# A nanobody against a Dictyostelium PH domain

A binder at this site must fit nonpolar side chains, exposed backbone and charged groups at once, on a surface that runs from β-strands across loops to helices. Each removes different options: packing calls for matching shapes, while polar groups shielded from water need new partners. The target is the PH domain listed under the guanine nucleotide-binding protein alpha-3 subunit of Dictyostelium discoideum, and the binder is a nanobody (VHH). All structures and outcomes here are computer predictions of binding, not measurements.

Target sequence: RETLRAYLSKKGHVVKNWKLRLFVLKPGSSYMEYFVDETKEQQHLPQGRVPLYGTRVMEYVYNSNNNPREFCLSVETENKNWIISTGSKAQQLEWIEAIKHAIE

Starting nanobody: QVQLVESGGGLVQAGGSLTLSCVASGRINEGLGLGWFRQAPGKEREFVAAIIFVERTTNYADSVKGRFTISRDDAKNTVYLQMNSLKPEETAVYYCAALRRPSDGPTVSDVKYWGQGTQVTVSS

This is the structural model for those sequences.
């Protein structure tokens, strides 16, 4: 499988707004990394990591009257949940399948 | 590989309107957004409008703000450019562009894939 690499939005942990991040999922990795931008990726300075062991990934319905987000997914761990918005149904499904494969 | 197919160009009188369409196909799943650029004879290709899919944000060149509107049909992987109150100086080839990176004012260096272009001619 190929490395998946895309700008996606995630809900912030501390400030709970949507943040655009460059997500990178490499085959065989036990985590998925996200970066502020390409410069931080090149510097190997991720903004965060999503662990893939002991996690669940699923489609997520984000309800907001003022700021709707379609094509979301969640990655749930014991300590932290990431809510990630994608740009299309196809992108949502591709990322869910890739993450599920990496978990297994 | 992303393929971009523009349509809707043509001849229109000054003050008139046109709607351009761009249909994207291929591996658009990695797509950040689409935009429109234009190139008049003897001039450099210049930014017109862009939409970032995930953020649903739109950006416009100052010269077209208030007259042009970019929108997306998520179900059809299609982006539209509604051009109102057209001026003769807006005669150009209009290109659909797949964006490489986020930018409030994309330049040609921010484009990953180009369409073949569609001619818009605005007569006096």
């Amino acid at each position: 499988r190929e490395t998946l690499r895309a700008y996606l939005s995630k809900k912030g942990h501390v400030v709970k707004n949507w943040k655009l991040r460059l997500f990178v999922l490499k085959p065989g990795s036990s985590y998925m990394e996200y970066f502020v931008d390409e410069t931080k990726e090149q510097q190997h300075l991720p903004q965060g990591r999503v662990p893939l062991y002991g996690t669940r990934v699923m489609e997520y319905v984000y309800n907001s009257n003022n700021n709707p987000r379609e094509f979301c997914l969640s990655v749930e761990t014991e300590n932290k949940n990431w809510i990630i918005s994608t740009g299309s149904k196809a992108q949502q499904l591709e990322w869910i399948e890739a993450i599920k494969h990496a978990i297994e | 590989q992303v393929q971009l197919v523009e349509s809707g160009g043509g001849l229109v009188q000054a003050g008139g309107s046109l709607t351009l369409s761009c249909v994207a196909s291929g591996r658009i799943n990695e797509g950040l957004g689409l935009g429109w650029f234009r190139q008049a004879p003897g001039k450099e290709r210049e930014f017109v409008a862009a939409i970032i899919f995930v953020e649903r944000t739109t950006n416009y060149a100052d010269s077209v703000k208030g007259r042009f509107t970019i929108s997306r049909d998520d179900a059809k992987n299609t982006v539209y450019l509604q051009m109102n109150s057209l001026k003769p100086e807006e005669t150009a080839v209009y290109y659909c562009a797949a964006l490489r990176r986020p930018s409030d004012g994309p330049t040609v260096s921010d484009v990953k894939y180009w369409g073949q272009g569609t001619q818009v001619t605005v007569s006096s």

Numbering is sequential along each chain and follows no antibody scheme. Each candidate is built on and compared with the baseline, the best design so far, and its mutations carry forward only if it replaces that baseline.

At the start, the binder's CDR1 meets the target helix bearing Q91 and E94, and its L32 packs on target Y7. CDR2 lies against the target's strands and nearby loops. In CDR3, binder R101 forms a salt bridge with target E38, and binder P102 rests on target Y7 and L20.

## CDR1 and CDR2 across the helix and strands

The first candidate combines N to F at position 29, G to S at position 31 and E to I at position 55, and scores far below the baseline. Binder N29 hydrogen-bonds to target E94 and, through backbone, to Q91; binder E55 packs on target L20, and binder G31 has no steady partner. The candidate gives no reliable binding pose, and the loss cannot be assigned to any one mutation.

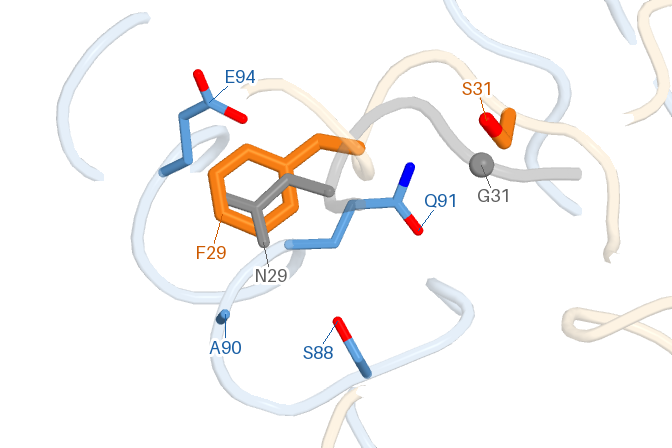
N to F at position 29 and G to S at position 31 near target Q91 and E94, with old side chains in gray, new ones in orange and target residues in blue. Only one of the repeated predictions is pictured each time, with dashes for its possible hydrogen bonds; the discussion ignores those that don't recur across predictions.

V to N at position 54 is predicted to destabilize the complex severely. This CDR2 valine packs on target L8, S9 and T86 and makes a backbone hydrogen bond with target R69. Asparagine is similar in size but polar, and the model cannot place the mutant with confidence. An amide is probably a poor substitute for this close nonpolar packing.

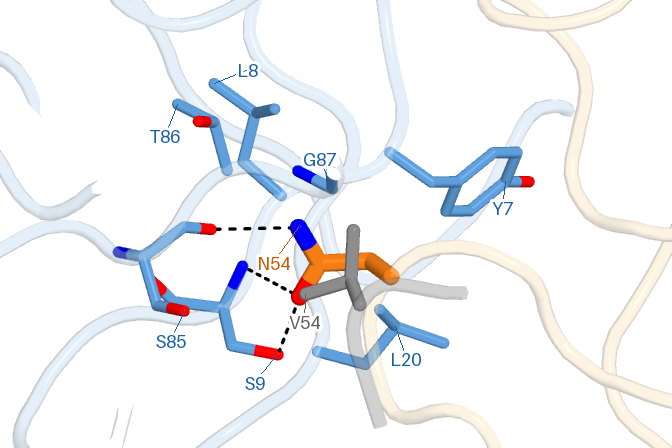
V to N at position 54, with target L8, S9 and T86.

With V to L at position 54, the modelled interaction gets much weaker, and no dependable pose emerges. Leucine stays nonpolar but is longer and branches farther from the backbone. The space beside target L8 and T86 thus appears to select for shape as well as hydrophobicity.

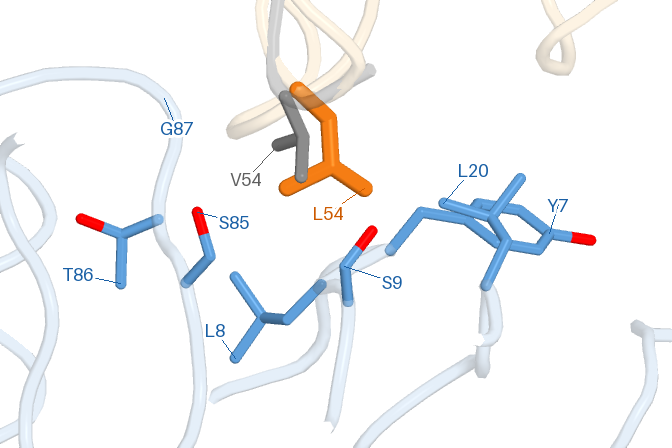
V to L at position 54, with target L8, S85 and T86.

L to F at position 32 scores below the baseline. The CDR1 leucine packs on target Y7, and phenylalanine keeps that contact while also reaching target L20. The contacts do not explain the decline, but they show that touching more of the target need not help.

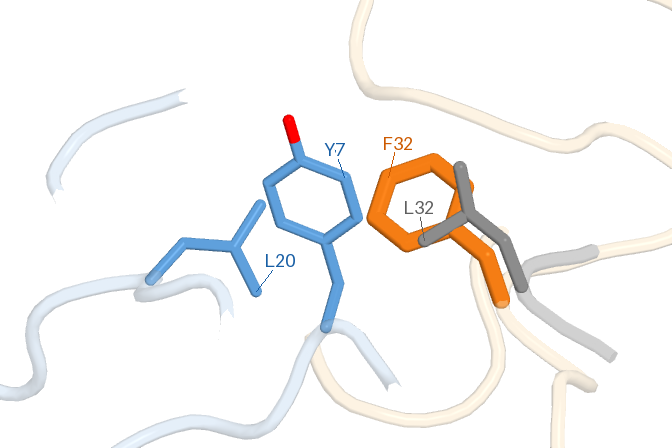
L to F at position 32, beside target Y7 and L20.

N to S at position 29 is predicted to stabilize the complex and becomes the baseline. Serine gives up asparagine's packing on target Q91 but keeps the hydrogen bonds to Q91 and E94, adding packing and a backbone hydrogen bond with E94. Binder I28 now packs on target A90, and binder F53 on target G87. The change may let the neighbouring loops settle more closely on the target.

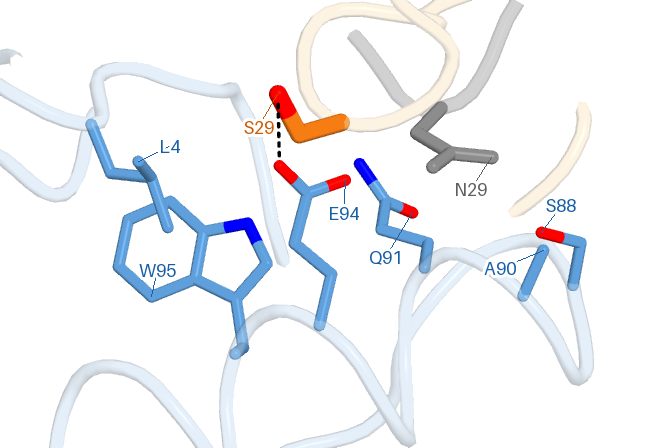
N to S at position 29, with target A90, Q91 and E94.

On this S29 baseline, V to A at position 54 scores far lower and leaves the pose uncertain. Valine here packs on target S85 as well as L8, S9 and T86. Alanine's lone methyl group probably leaves too much of that space empty.

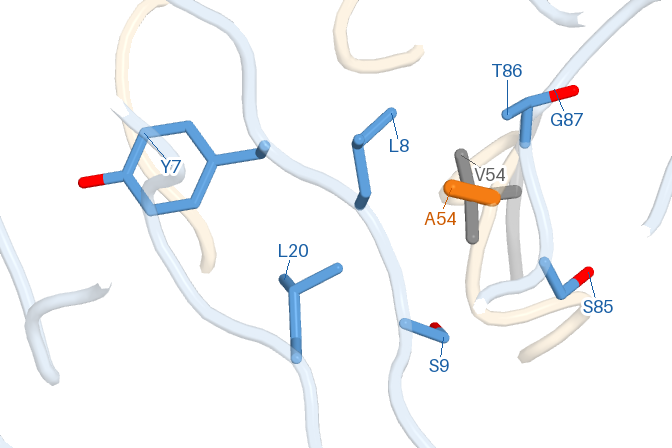
V to A at position 54, with target L8, S9, S85 and T86.

V to L at position 54, now combined with S29, makes the modelled interaction much weaker. Valine's packing and its backbone bond with target R69 again give way to an unreliable pose, so the change in CDR1 has not made leucine acceptable.

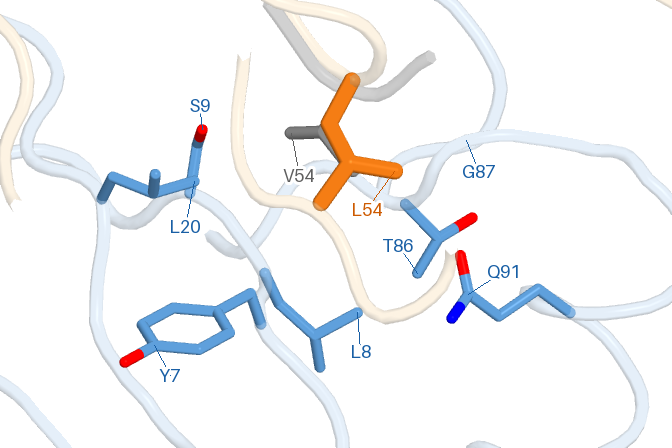
V to L at position 54, with target L8, T86 and G87.

## CDR3 and the CDR1 backbone

P to W at position 102 is predicted to destabilize the complex greatly. Proline packs on target Y7 and L20, whereas tryptophan finds no lasting contact. Binder L32 reaches target L20, and binder K112 pairs with target E38 while approaching the like-charged target R5. Meanwhile binder I28, S29 and F53 lose their packing on the target. Such scattered changes suggest that the nanobody shifts when the compact ring is replaced.

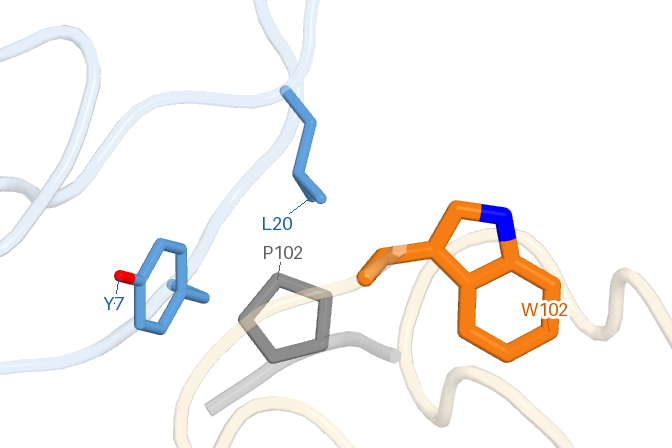
P to W at position 102, beside target Y7 and L20.

E to P at position 30 scores far below the baseline. The glutamate only grazes target R5, A6 and Q91, and proline has no stable partner. The larger losses are next door: binder R27 loses a salt bridge with target E2, and binder S29 loses its backbone bond with target Q91 and its packing on E94. Proline restricts backbone rotation and lacks an amide hydrogen, so it may distort the loop.

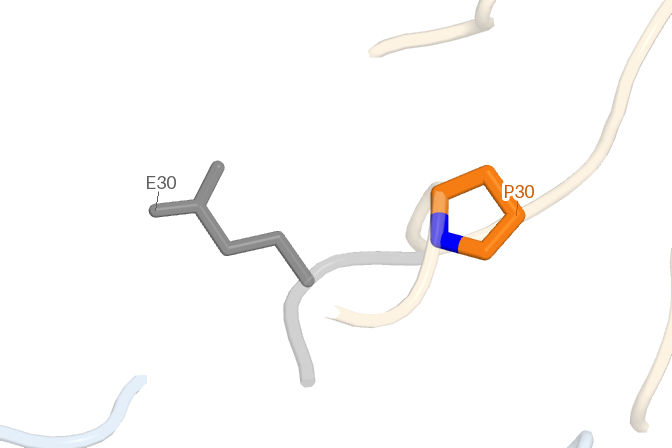
E to P at position 30, with the old binder laid onto the new pose.

G to P at position 31 makes the modelled interaction stronger, and the candidate takes over as the baseline. Glycine merely brushes target Q91, and proline has no steady contact, so the benefit is probably indirect, perhaps a better-set loop. Binder R27 gains a salt bridge with target E94, and binder S29 packs on target Q91 instead of E94. Framework D74 moves away from the like-charged target E70 and packs on target S88.

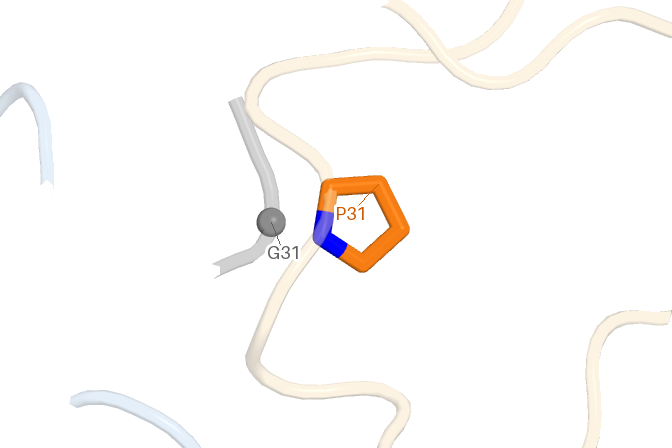
G to P at position 31, with no target residue close enough to be drawn.

## The charged contacts of CDR2 and CDR1

E to D at position 55 scores about level with the baseline, which keeps its glutamate. That residue hydrogen-bonds to target S9, packs on L20 and forms a salt bridge with R69. The shorter aspartate only just reaches R69, and binder D74 loses its packing on target S88. These contacts apparently contribute little on balance.

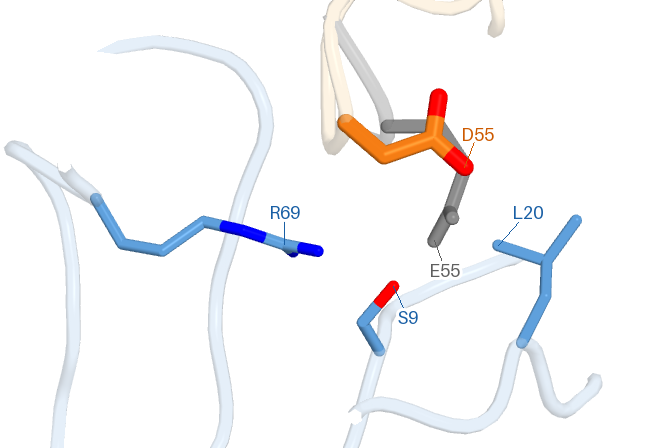
E to D at position 55, with target S9, L20 and R69.

With R to F at position 27, the modelled interaction becomes far weaker. Arginine forms salt bridges with target E2 and E94, while the uncharged ring holds no contact. Binder I28 leaves target A90, and binder S29 trades its packing and backbone bond with target Q91 for a different hydrogen bond to it. Binder E30 gains contacts with target G87 and S88. The positive charge probably helps position CDR1 on this acidic patch.

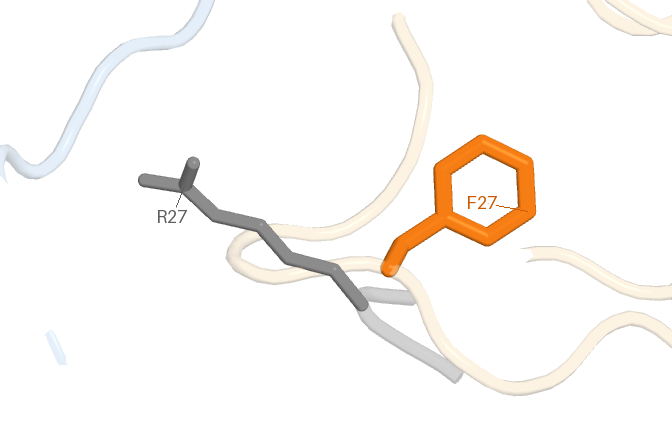
R to F at position 27, with the old binder laid onto the new pose.

## The helix face and the packing on the strands

S to Y at position 29, P to L at position 31 and R to G at position 56 together score above the baseline and replace it. Tyrosine loses serine's hydrogen bond to target E94 and its packing on Q91, but keeps the backbone bond with Q91 and packs on target L4 and E94. Binder L31 lightly touches target Q91, and G56 drops arginine's faint contact with target E70. Binder V54 gains packing on target G87, while binder R27 loses its bridge to target E94. The ring's reach to L4 is a plausible benefit, but the gain belongs to the combination.

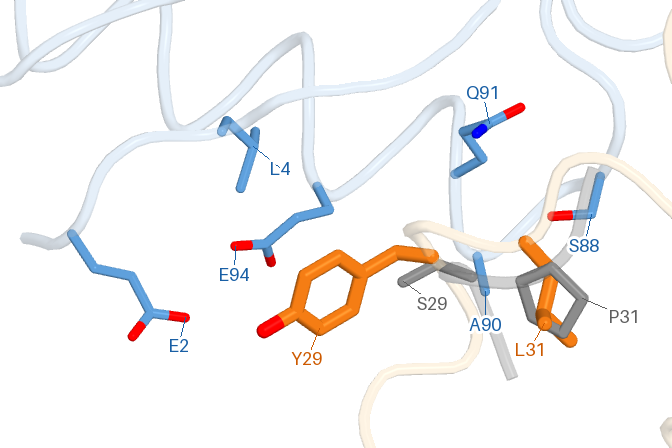
S to Y at position 29 and P to L at position 31, with target L4, Q91 and E94.

F to Q at position 53, V to N at position 54 and R to H at position 101 are jointly predicted to destabilize the complex severely. They replace the ring on target G87, the valine on target L8 and S85 to G87, and the arginine paired with target E38. No trustworthy pose remains. Asparagine at 54 was very damaging alone, so little can be inferred about the other two mutations.

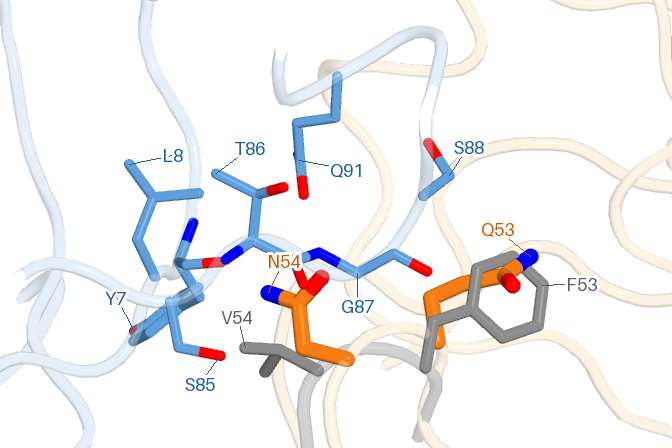
V to N at position 54 and F to Q at position 53 near target L8, T86 and G87, with the variant laid onto the earlier design's pose.

The candidate with R to N at position 27, E to K at position 30 and F to L at position 53 scores far below the baseline and cannot be placed reliably. It removes the charge paired with target E2, reverses one that skims target Q91 and shrinks the side chain on target G87. The outcome fits a need for R27 without isolating it.

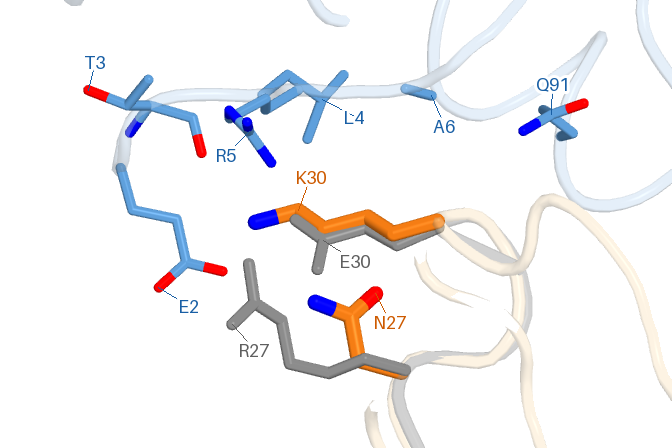
E to K at position 30 and R to N at position 27 near target E2, R5 and Q91, with the variant laid onto the earlier design's pose.

P to S at position 102 makes the modelled interaction much weaker, with no dependable pose. Serine offers neither proline's nonpolar surface for target Y7 and L20 nor its backbone restraint. Since tryptophan also fares badly, this spot seems to suit the compact, rigid ring.

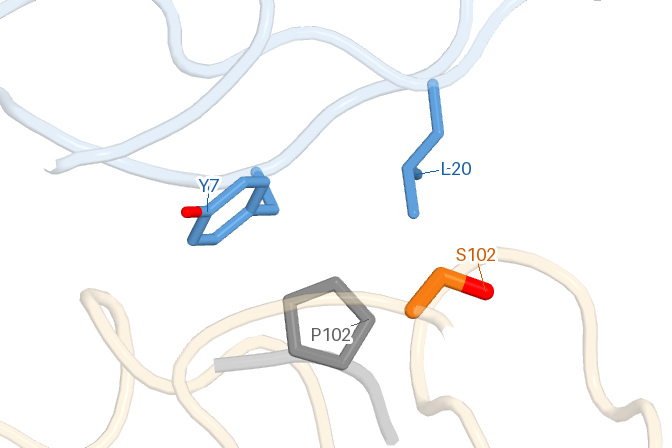
P to S at position 102, beside target Y7 and L20.

Y to N at position 29 is predicted to destabilize the complex. Asparagine hydrogen-bonds to target E94, packs on A90, Q91 and E94 and keeps the backbone bond with Q91, but does not reach target L4. Binder I28 and F53 lose their packing on target A90 and G87. Both contacts appeared when serine replaced asparagine, suggesting that serine and tyrosine each allow a better seating of the loops.

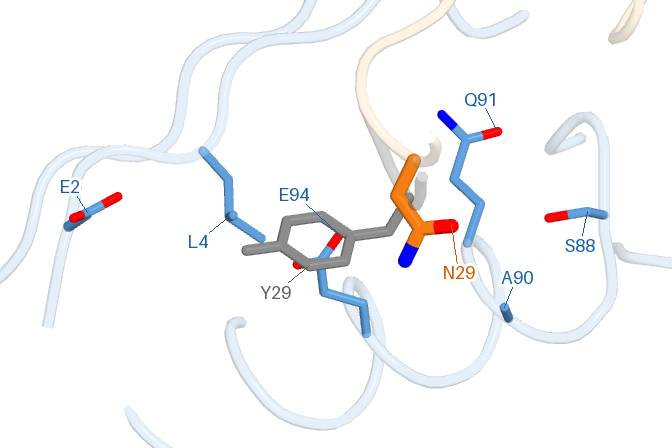
Y to N at position 29, with target L4, A90, Q91 and E94.

V to Y at position 54 scores far below the baseline, and its pose is uncertain. The aromatic ring is probably too large for the space that valine fills between target L8, S85, T86 and G87.

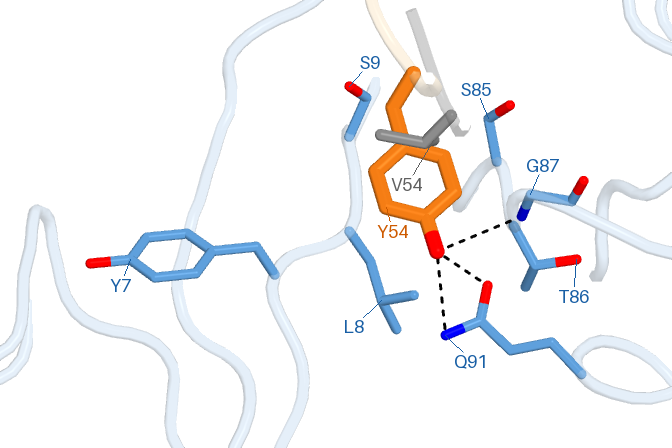
V to Y at position 54, with target L8, S85, T86 and G87.

## What the site asks of a binder

The best design carries N to Y at position 29, G to L at position 31 and R to G at position 56. It scores far above the starting nanobody, and its interface is predicted with confidence.

Final nanobody: QVQLVESGGGLVQAGGSLTLSCVASGRIYELLGLGWFRQAPGKEREFVAAIIFVEGTTNYADSVKGRFTISRDDAKNTVYLQMNSLKPEETAVYYCAALRRPSDGPTVSDVKYWGQGTQVTVSS

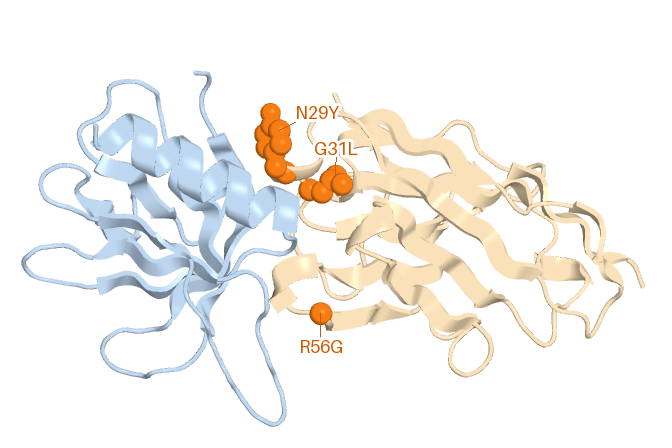
The whole final complex, with the target in pale blue, the binder in pale orange and the side chains that differ from the start as orange spheres.

The predictions favor a small, branched, nonpolar side chain at binder position 54, where valine meets target L8 and S85 to G87; smaller, larger and polar replacements all score far lower. On target Y7 and L20 they favor proline at binder position 102, with leucine rather than phenylalanine at position 32. In CDR1 they favor arginine at position 27, paired with target E2, and tyrosine or serine over asparagine at position 29, with a backbone hydrogen bond to target Q91.

Binder position 31 accommodates proline, or leucine in the final combination, and position 55 accepts either acidic residue. Binder F53 on target G87, R72 bonded to the same residue's backbone and R101 paired with target E38 belong to the final interface, but none is tested alone. The predictions argue against replacing V54 or P102, removing the charge at position 27 and placing proline at position 30.